Scientist: The target is a phage protein from Ruminiclostridium, possibly one domain of a longer chain. The binder is a 68-residue minibinder. What we discuss is computed throughout: the structures are models, and each outcome is a predicted change in binding, not a measured one.

Target sequence: MVNSIIDAIASKLGEELGEGFTIYKEVQEQGLDIPCFFIFLRTSNQKKMIGRRYFREQQFTVEYHPGTDSRKAEINDMIDRLNEILEYVTADGDLYRGTKMNCEAADGILRFYVNYNYYVYRQDEAADTMGSAEISSGIKND

Starting binder sequence: NNIELKPENQQEFLERATPEEFSAAQMQEMRQLLERIKAAKDPAEKERLSKEFVELVDRYGEEGRAAQ

The two are predicted to dock like this:
């Protein structure tokens, strides 16, 4: 799920900001193509709920490296945009609401923090339904 | 015993909800909103209702978690 949300954040950024930004999900050994984003999970917590349900609190970082011309102005503009852009993302057909948005700018880099929280359910070991040719294709997501 | 934790979609969440998690009134409100989402034909209306649903689940879920 975490990687699906990272991909959803990346997709939302591309849709709203266009193709002028490189998006990284892994550490780069070579020089960065700026302006760019890094997207990664910062903290993760899981709380046991009633029965088989768990609640996951997932904090992501959207780290923005501005271009070379007007770095502070570009960062300020990006803060405004990210607060709007990341309010909702869609991962695997499911809508996730962004919460606890906050950010910090230091050394010419913006780190924007957002939570996308969700419930998970402990599956019993399901009886194999041998009459279903759709076992792998019949697993429902929204 | 390999136990998997899987994210719940909107329908699965409501089908598995219990009176211990949500009041009957809360569950009815969430179910009615889900039915409106399913019935909506205008994509913009469907999106608006879906955002309302996620916010509603967040609010009622937060109330329950805070009470624990």
């Amino acid at each position: 799920m975490v990687n699906s949300i990272i991909d959803a954040i990346a997709s939302k950024l591309g849709e709203e900001l266009g193709e002028g930004f490189t998006i990284y999900k892994e550490v780069q050994e070579q020089g960065l193509d700026i302006p760019c984003f890094f997207i990664f999970l910062r903290t993760s917590n899981q709380k046991k709920m009633i029965g088989r349900r768990y609640f996951r609190e997932q904090q992501f970082t959207v780290e923005y490296h501005p271009g070379t011309d007007s770095r502070k102005a570009e960062i300020n503009d990006m803060i405004d945009r990210l607060n709007e852009i990341l309010e909702y993302v869609t991962a695997d057909g499911d809508l996730y609401r962004g919460t606890k948005m906050n950010c910090e700018a230091a050394d010419g880099i913006l780190r924007f923090y957002v939570n996308y929280n969700y419930y998970v359910y402990r599956q019993d070991e399901a009886a194999d339904t041998m009459g279903s040719a759709e076992i792998s294709s019949g697993i429902k997501n929204d | 015993n390999n136990i998997e934790l899987k994210p719940e979609n909107q329908q699965e969440f409501l089908e598995r909800a219990t009176p211990e998690e949500f009041s009957a009134a809360q569950m009815q409100e969430m179910r009615q909103l889900l039915e409106r989402i399913k019935a909506a034909k205008d994509p913009a209306e469907k999106e608006r209702l879906s955002k309302e649903f996620v916010e509603l689940v967040d609010r009622y879920g937060e109330e329950g978690r805070a009470a624990q």

How does the starting design sit?

Colleague: It touches the target with three regions. The binder's first strand, around Leu5 to Pro7, runs beside target residues Tyr119 to Gln123, with backbone hydrogen bonds from Glu4, Lys6 and Glu8. Next, Glu8 and Glu21 form salt bridges with target Arg53, while Phe13 on the first helix lies against Arg53 and Tyr119. Finally, the third helix places Lys51 and Val54 on target Leu95, pairs Asp58 with Arg97, and brings Arg65 to Met49, Phe55 and Tyr119.

Scientist: Start with the strand's end. Is binding to the target preserved in the p.Glu8Ala variant?

Colleague: No, it's predicted to be reduced, so the working design stays as it is. Glu8 has a salt bridge with target Arg53 and a backbone hydrogen bond with Tyr119. Ala8 keeps only its contact with Tyr121. The pose shifts, and binder Phe13 loses its hold on Arg53. A likely reason is that alanine has no charge to offer the arginine.

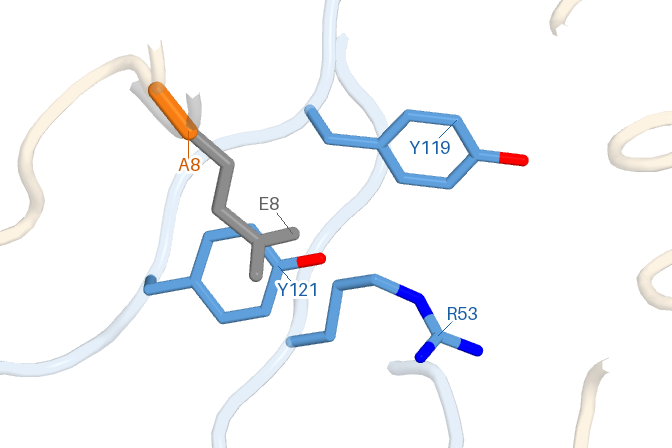
Close-up of p.Glu8Ala near target Arg53, Tyr119 and Tyr121, with the old side chain gray, the new one orange and the target's residues blue. Each close-up shows one of several predicted models, with close polar atoms joined by dashes; a bond that most other predictions lack is treated as absent in the text.

Scientist: The next trial pairs p.Pro7Thr, in the strand, with p.Arg16Gln, on the first helix. What do they do to binding?

Colleague: Together they weaken it, by prediction, and neither is kept. Pro7 touches target Met1 and Val120; Thr7 keeps Met1 but swaps Val120 for Tyr118. Arg16 lies against Tyr121, whereas Gln16 makes a backbone hydrogen bond to Arg53 instead. The pose shifts too. Perhaps a polar threonine suits this greasy patch less well, but the trial can't separate the two mutations.

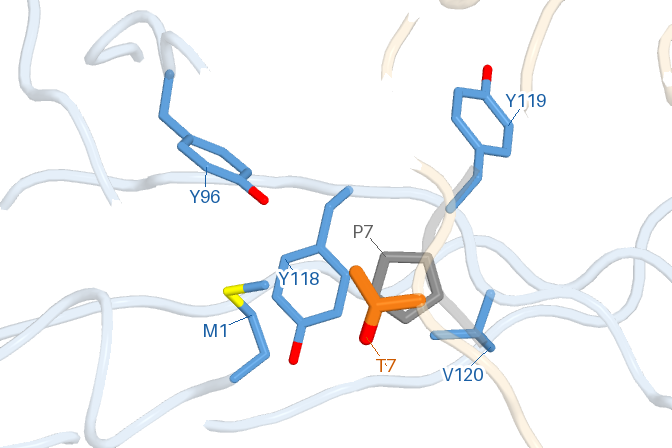
Close-up of p.Pro7Thr with target Met1, Tyr96, Tyr118, Tyr119 and Val120.

Scientist: Now the third helix. Explain what p.Glu55Asp with p.Arg65Leu does to the binding of the binder.

Colleague: The pair is predicted to impair it, so the working design is unchanged. Asp55 actually gains contacts, a salt bridge with target Arg97 and a hydrogen bond to Tyr88, but binder Asp58 loses its own salt bridge with Arg97. At the other site, Arg65 hydrogen-bonds Tyr119 and rests on Met49 and Phe55. Leu65 keeps Phe55 and touches Lys47 and Glu57. One plausible cost is that leucine can't replace arginine's polar contacts, though the shares of the two mutations are unknown.

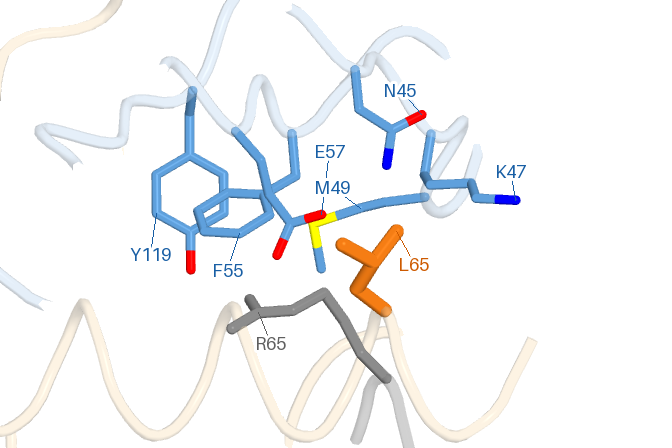
Close-up of p.Arg65Leu with target Asn45, Lys47, Met49, Phe55, Glu57 and Tyr119.

Scientist: How would binding to the target shift if the binder took on p.Leu5Tyr and p.Pro7Val, both in the strand?

Colleague: It would probably strengthen, plainly so, and both mutations carry forward into the working design. Tyr5 touches the same target residues as Leu5: Tyr54, Val120 and Arg122. Val7 keeps Met1 and trades Val120 for Tyr118. Elsewhere, binder Glu55 gains a hydrogen bond to Tyr88. Tyrosine's larger aromatic surface may help beside Tyr54, but the gain belongs to the pair.

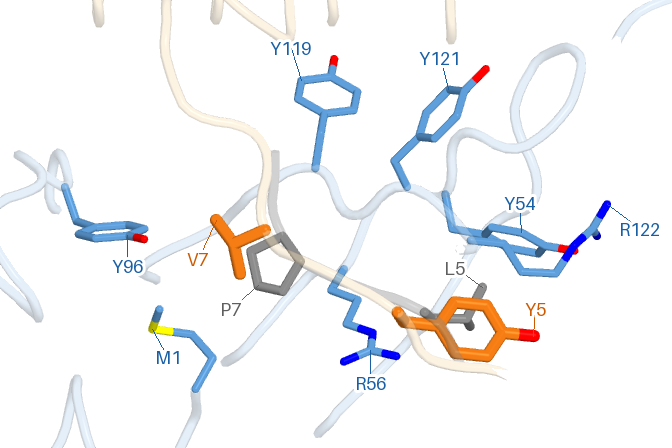
Close-up of p.Leu5Tyr and p.Pro7Val with target Met1, Tyr54, Arg56, Tyr96, Tyr119, Tyr121 and Arg122.

Scientist: Back to position 8, this time with a bulkier side chain. Is binding preserved in the p.Glu8Leu variant?

Colleague: No, the prediction is a large loss, and Glu8 stays. Leu8 keeps the backbone hydrogen bond with target Tyr119 and the contact with Tyr121, but not the salt bridge with Arg53. Binder Phe13 also loses its backbone hydrogen bond to Arg53, and the pose shifts. Like alanine, leucine carries no charge for Arg53, which probably matters more here than size.

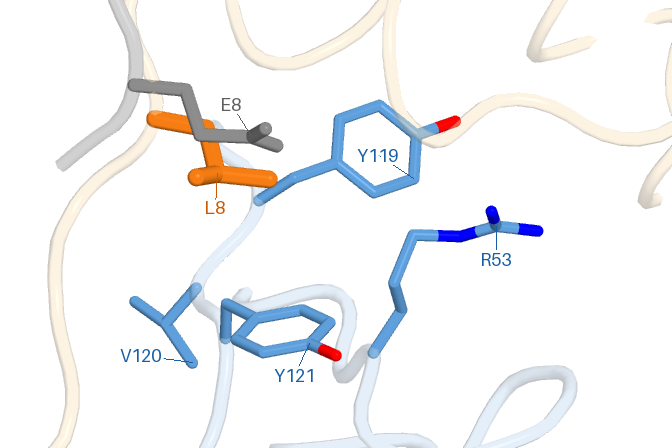
Close-up of p.Glu8Leu with target Arg53, Tyr119, Val120 and Tyr121.

Scientist: What does p.Glu4Pro, just ahead of the strand, do to binding?

Colleague: Nothing notable; predicted binding holds steady, and the working design keeps Glu4. Both Glu4 and Pro4 share a backbone hydrogen bond with target Gln123 and touch its side chain. Binder Lys51 loses its contact with Leu95, at no evident cost. The glutamate's charge seems to contribute little here.

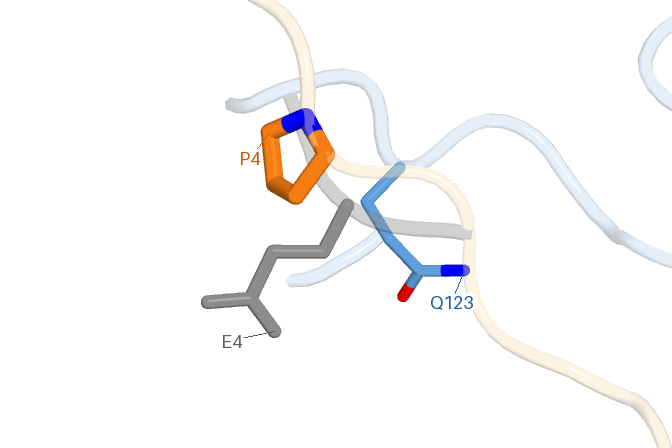
Close-up of p.Glu4Pro with target Gln123.

Scientist: Explain what p.Arg16Glu, on the first helix, and p.Gln68Trp, at the chain's end, do together.

Colleague: They are predicted to impair binding badly, so neither is adopted. Glu16 still touches target Tyr121, as Arg16 does. Trp68 settles on Met49, where Gln68 has only glancing contacts. Binder Glu4 loses its side-chain contact with Gln123. These changes look too small to explain so large a drop, and the trial doesn't show which mutation is responsible.

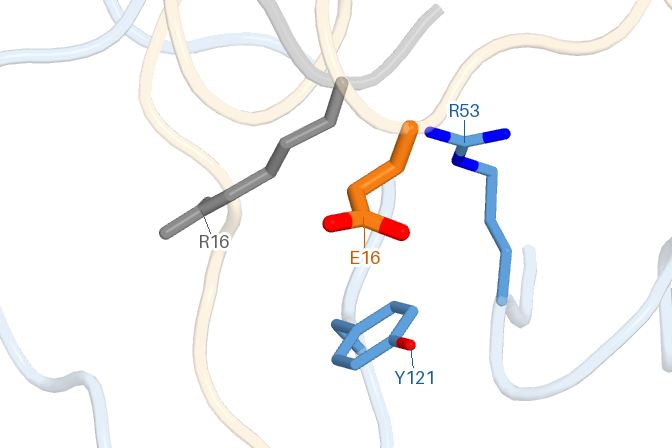
Close-up of p.Arg16Glu with target Arg53 and Tyr121.

Scientist: How would binding shift if the binder took on p.Gly64Phe, near the end of the third helix?

Colleague: It would probably strengthen by a large margin, and Phe64 joins the working design. Gly64 has no steady contact with the target. Phe64 covers target Met49 and Ile50, and binder Glu20 also comes to rest on Ile50. Glu55 gives up its hydrogen bond to Tyr88. The likely reason is simple: a large hydrophobic side chain now covers hydrophobic residues that glycine leaves bare.

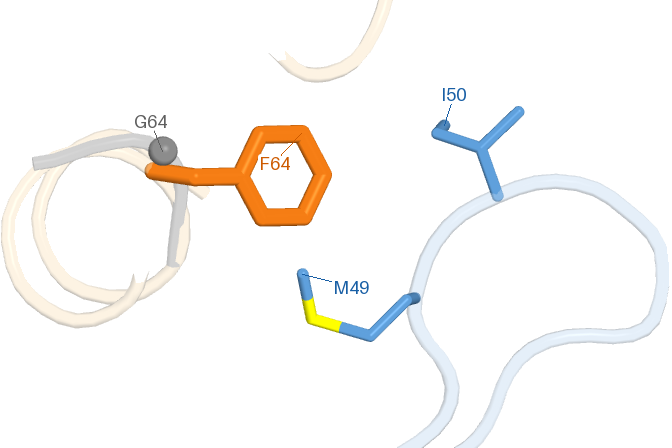
Close-up of p.Gly64Phe with target Met49 and Ile50.

Scientist: Glu21, in the loop after the first helix, also meets Ile50. Is binding preserved in the p.Glu21Asp variant?

Colleague: No, it's predicted to be much reduced, and Glu21 remains. Its side chain hydrogen-bonds the backbone of target Ile50 while forming a salt bridge with Arg53. Asp21 keeps the salt bridge but loses that hydrogen bond, and binder Glu20 comes away from Ile50. The charge is the same, so the shorter side chain is the probable problem.

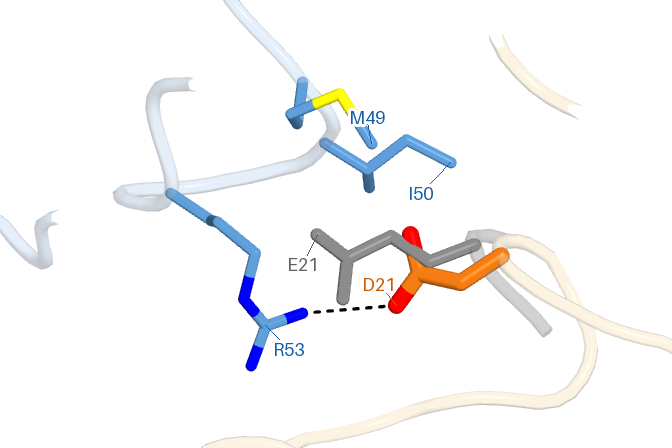
Close-up of p.Glu21Asp with target Met49, Ile50 and Arg53.

Scientist: What does p.Gly61Pro, within the third helix, do to binding?

Colleague: It weakens it greatly, by prediction, so Gly61 stays. Both Gly61 and Pro61 only graze target Tyr119. The losses are further along: binder Phe64 leaves Met49 and Ile50, and Arg65 leaves Met49. Proline fits poorly inside a helix, so it may be disturbing how the following residues are presented.

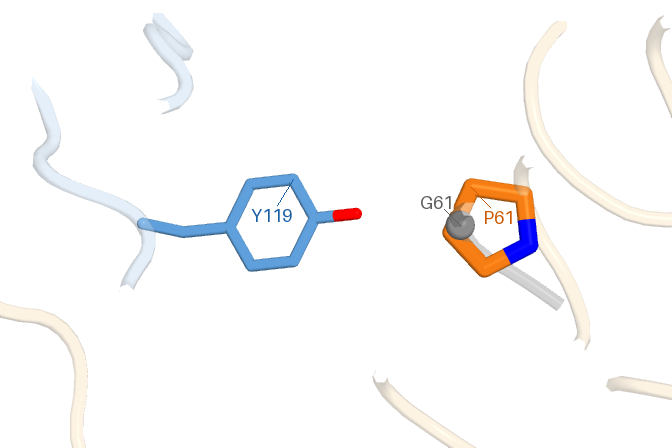
Close-up of p.Gly61Pro with target Tyr119.

Scientist: Explain what happens when p.Glu4Gln and p.Glu55Gln remove two negative charges at once.

Colleague: Predicted binding is essentially unchanged, and the working design keeps both glutamates. Gln4 retains the backbone hydrogen bond with target Gln123 and no longer sets a negative charge near Glu125. Gln55 stays against Arg97 and adds a hydrogen bond to Tyr88. Apparently neither charge is essential, although opposing small effects could cancel.

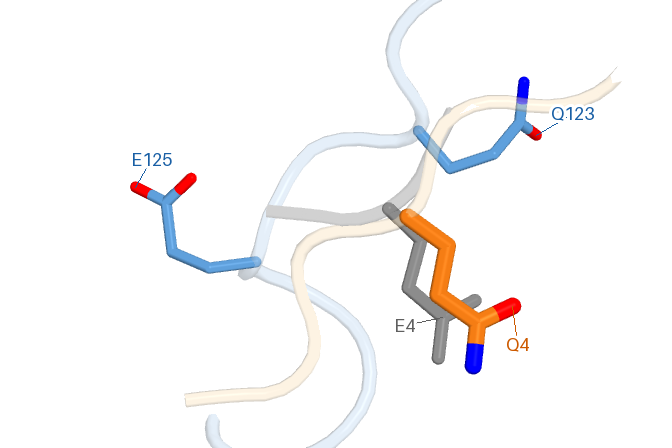
Close-up of p.Glu4Gln with target Gln123 and Glu125.

Scientist: How would binding shift if position 55 went further, to p.Glu55Arg?

Colleague: It would probably not shift, so Glu55 stays. Arg55 forms a salt bridge with target Glu87 and a hydrogen bond to Tyr88, but it also sits close to Arg97, which has the same charge. The new attraction and that repulsion may roughly offset each other.

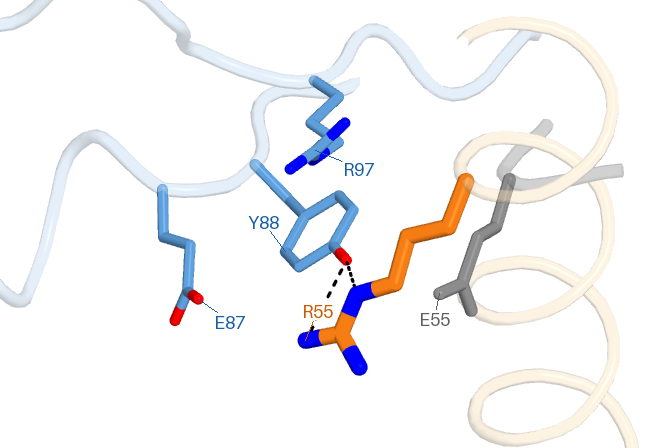
Close-up of p.Glu55Arg with target Glu87, Tyr88 and Arg97.

Scientist: Is binding preserved when p.Lys6Leu, in the strand, is combined with p.Arg65Phe, on the third helix?

Colleague: No, it's predicted to be reduced, and neither mutation is kept. Leu6 preserves the backbone hydrogen bond with target Tyr121 and the contact with Gln123. Phe65 still covers Met49 and Phe55 and adds Lys47, but Arg65's hydrogen bond to Tyr119 is gone. That lost polar contact may contribute; the pose also shifts, and the pair can't be split.

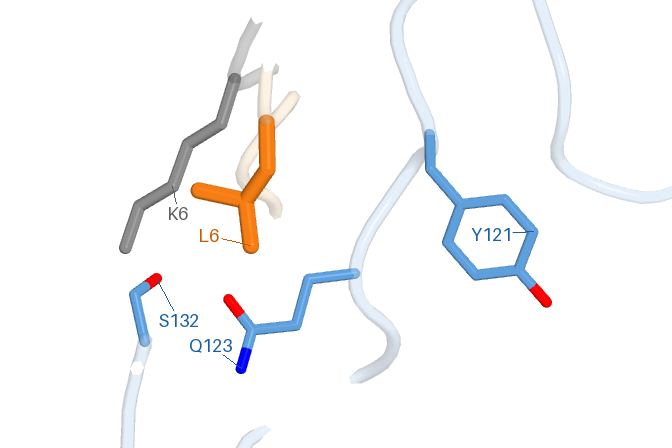
Close-up of p.Lys6Leu with target Tyr121, Gln123 and Ser132.

Scientist: What does p.Asp58Trp, on the third helix, do to binding?

Colleague: It weakens it severely, by prediction, so Asp58 stays. Asp58 forms a salt bridge with target Arg97. Trp58 lies against Arg97 and Thr99 instead, and the pose shifts. Tryptophan brings more surface but no negative charge, which is probably what Arg97 needs here.

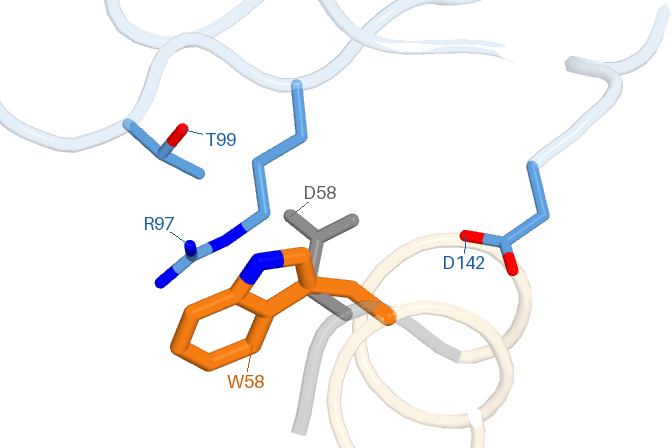
Close-up of p.Asp58Trp with target Arg97, Thr99 and Asp142.

Scientist: Explain what p.Gly61Lys with p.Phe64Trp does. Is a still larger aromatic useful at 64?

Colleague: The pair is predicted to impair binding strongly, and the working design keeps Gly61 and Phe64. Trp64 holds on to target Met49 but exchanges Ile50 for Tyr119, which Lys61 now touches as well. Binder Glu21 also loses its contact with Ile50. Tryptophan may be too large to cover Ile50 as phenylalanine does, but Lys61 could equally be at fault.

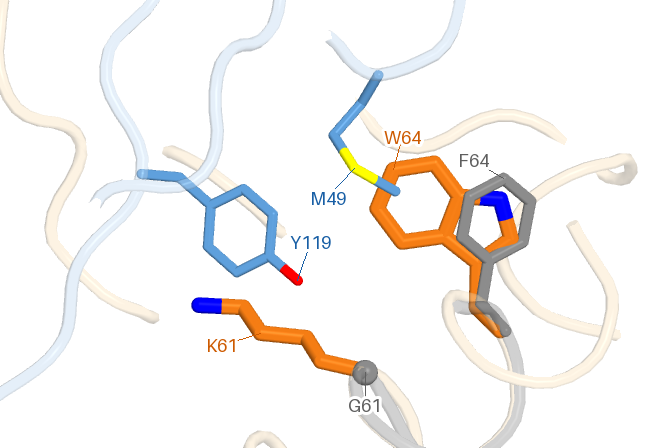
Close-up of p.Phe64Trp and p.Gly61Lys with target Met49 and Tyr119, the old binder laid onto the new pose.

Scientist: How would binding shift with p.Glu4Tyr and p.Glu12Asp, the second on the first helix?

Colleague: It would likely weaken, and by a lot, so neither is taken up. Tyr4 turns to target Gln46, Tyr54, Val120 and Arg122, and the backbone hydrogen bond with Gln123 disappears. Asp12 loses Glu12's slight contact with Arg53. Losing the strand-edge hydrogen bond is a plausible cause, since Pro4 and Gln4 both keep it, but Asp12 isn't tested alone.

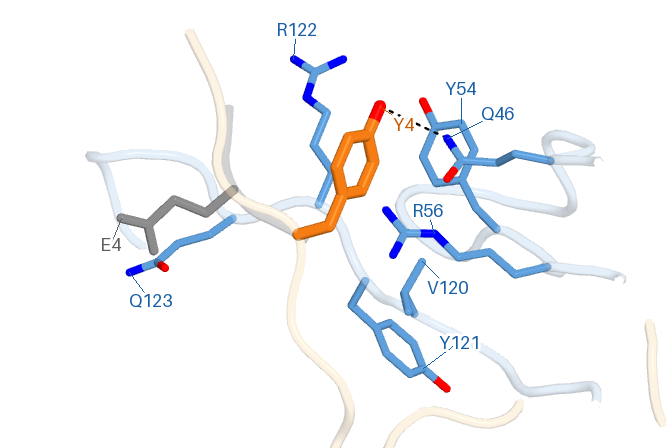
Close-up of p.Glu4Tyr with target Gln46, Tyr54, Arg56, Val120, Tyr121, Arg122 and Gln123.

Scientist: So which design comes out on top?

Colleague: The one carrying p.Leu5Tyr, p.Pro7Val and p.Gly64Phe. It is predicted to bind far better than the starting design, with a confidently modelled interface.

Final binder sequence: NNIEYKVENQQEFLERATPEEFSAAQMQEMRQLLERIKAAKDPAEKERLSKEFVELVDRYGEEFRAAQ

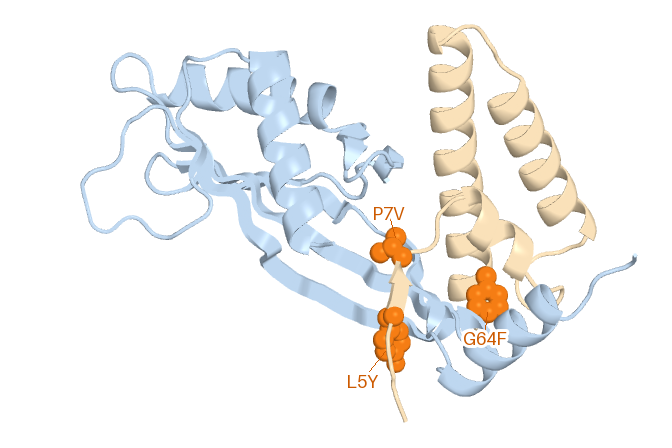
The whole final complex, target pale blue and binder pale orange, with the side chains that differ from the start as orange spheres.

Scientist: What does this target want from a binder?

Colleague: The predictions favor acids placed exactly against its arginines. Position 8 needs glutamate for target Arg53, since alanine and leucine both lose. Position 21 needs glutamate's full length to reach Arg53 and the Ile50 backbone together. Position 58 favors aspartate for Arg97 over tryptophan.

They also favor hydrophobic cover over Met49 and Ile50. Phenylalanine at 64 gives the clearest gain; tryptophan there loses, though only tested alongside Lys61. Keep proline out of position 61.

In the strand, tyrosine at 5 and valine at 7 are favored as a pair, and the backbone hydrogen bonds to Tyr119, Tyr121 and Gln123 are worth protecting. Position 4 accepts glutamate, proline or glutamine; tyrosine loses in company with Asp12. Position 55 is similarly tolerant of glutamate, glutamine or arginine.

Arginine is the safer choice at 16 and 65, because every replacement tried there loses, but always with a second mutation present. Lys6 carries the same doubt.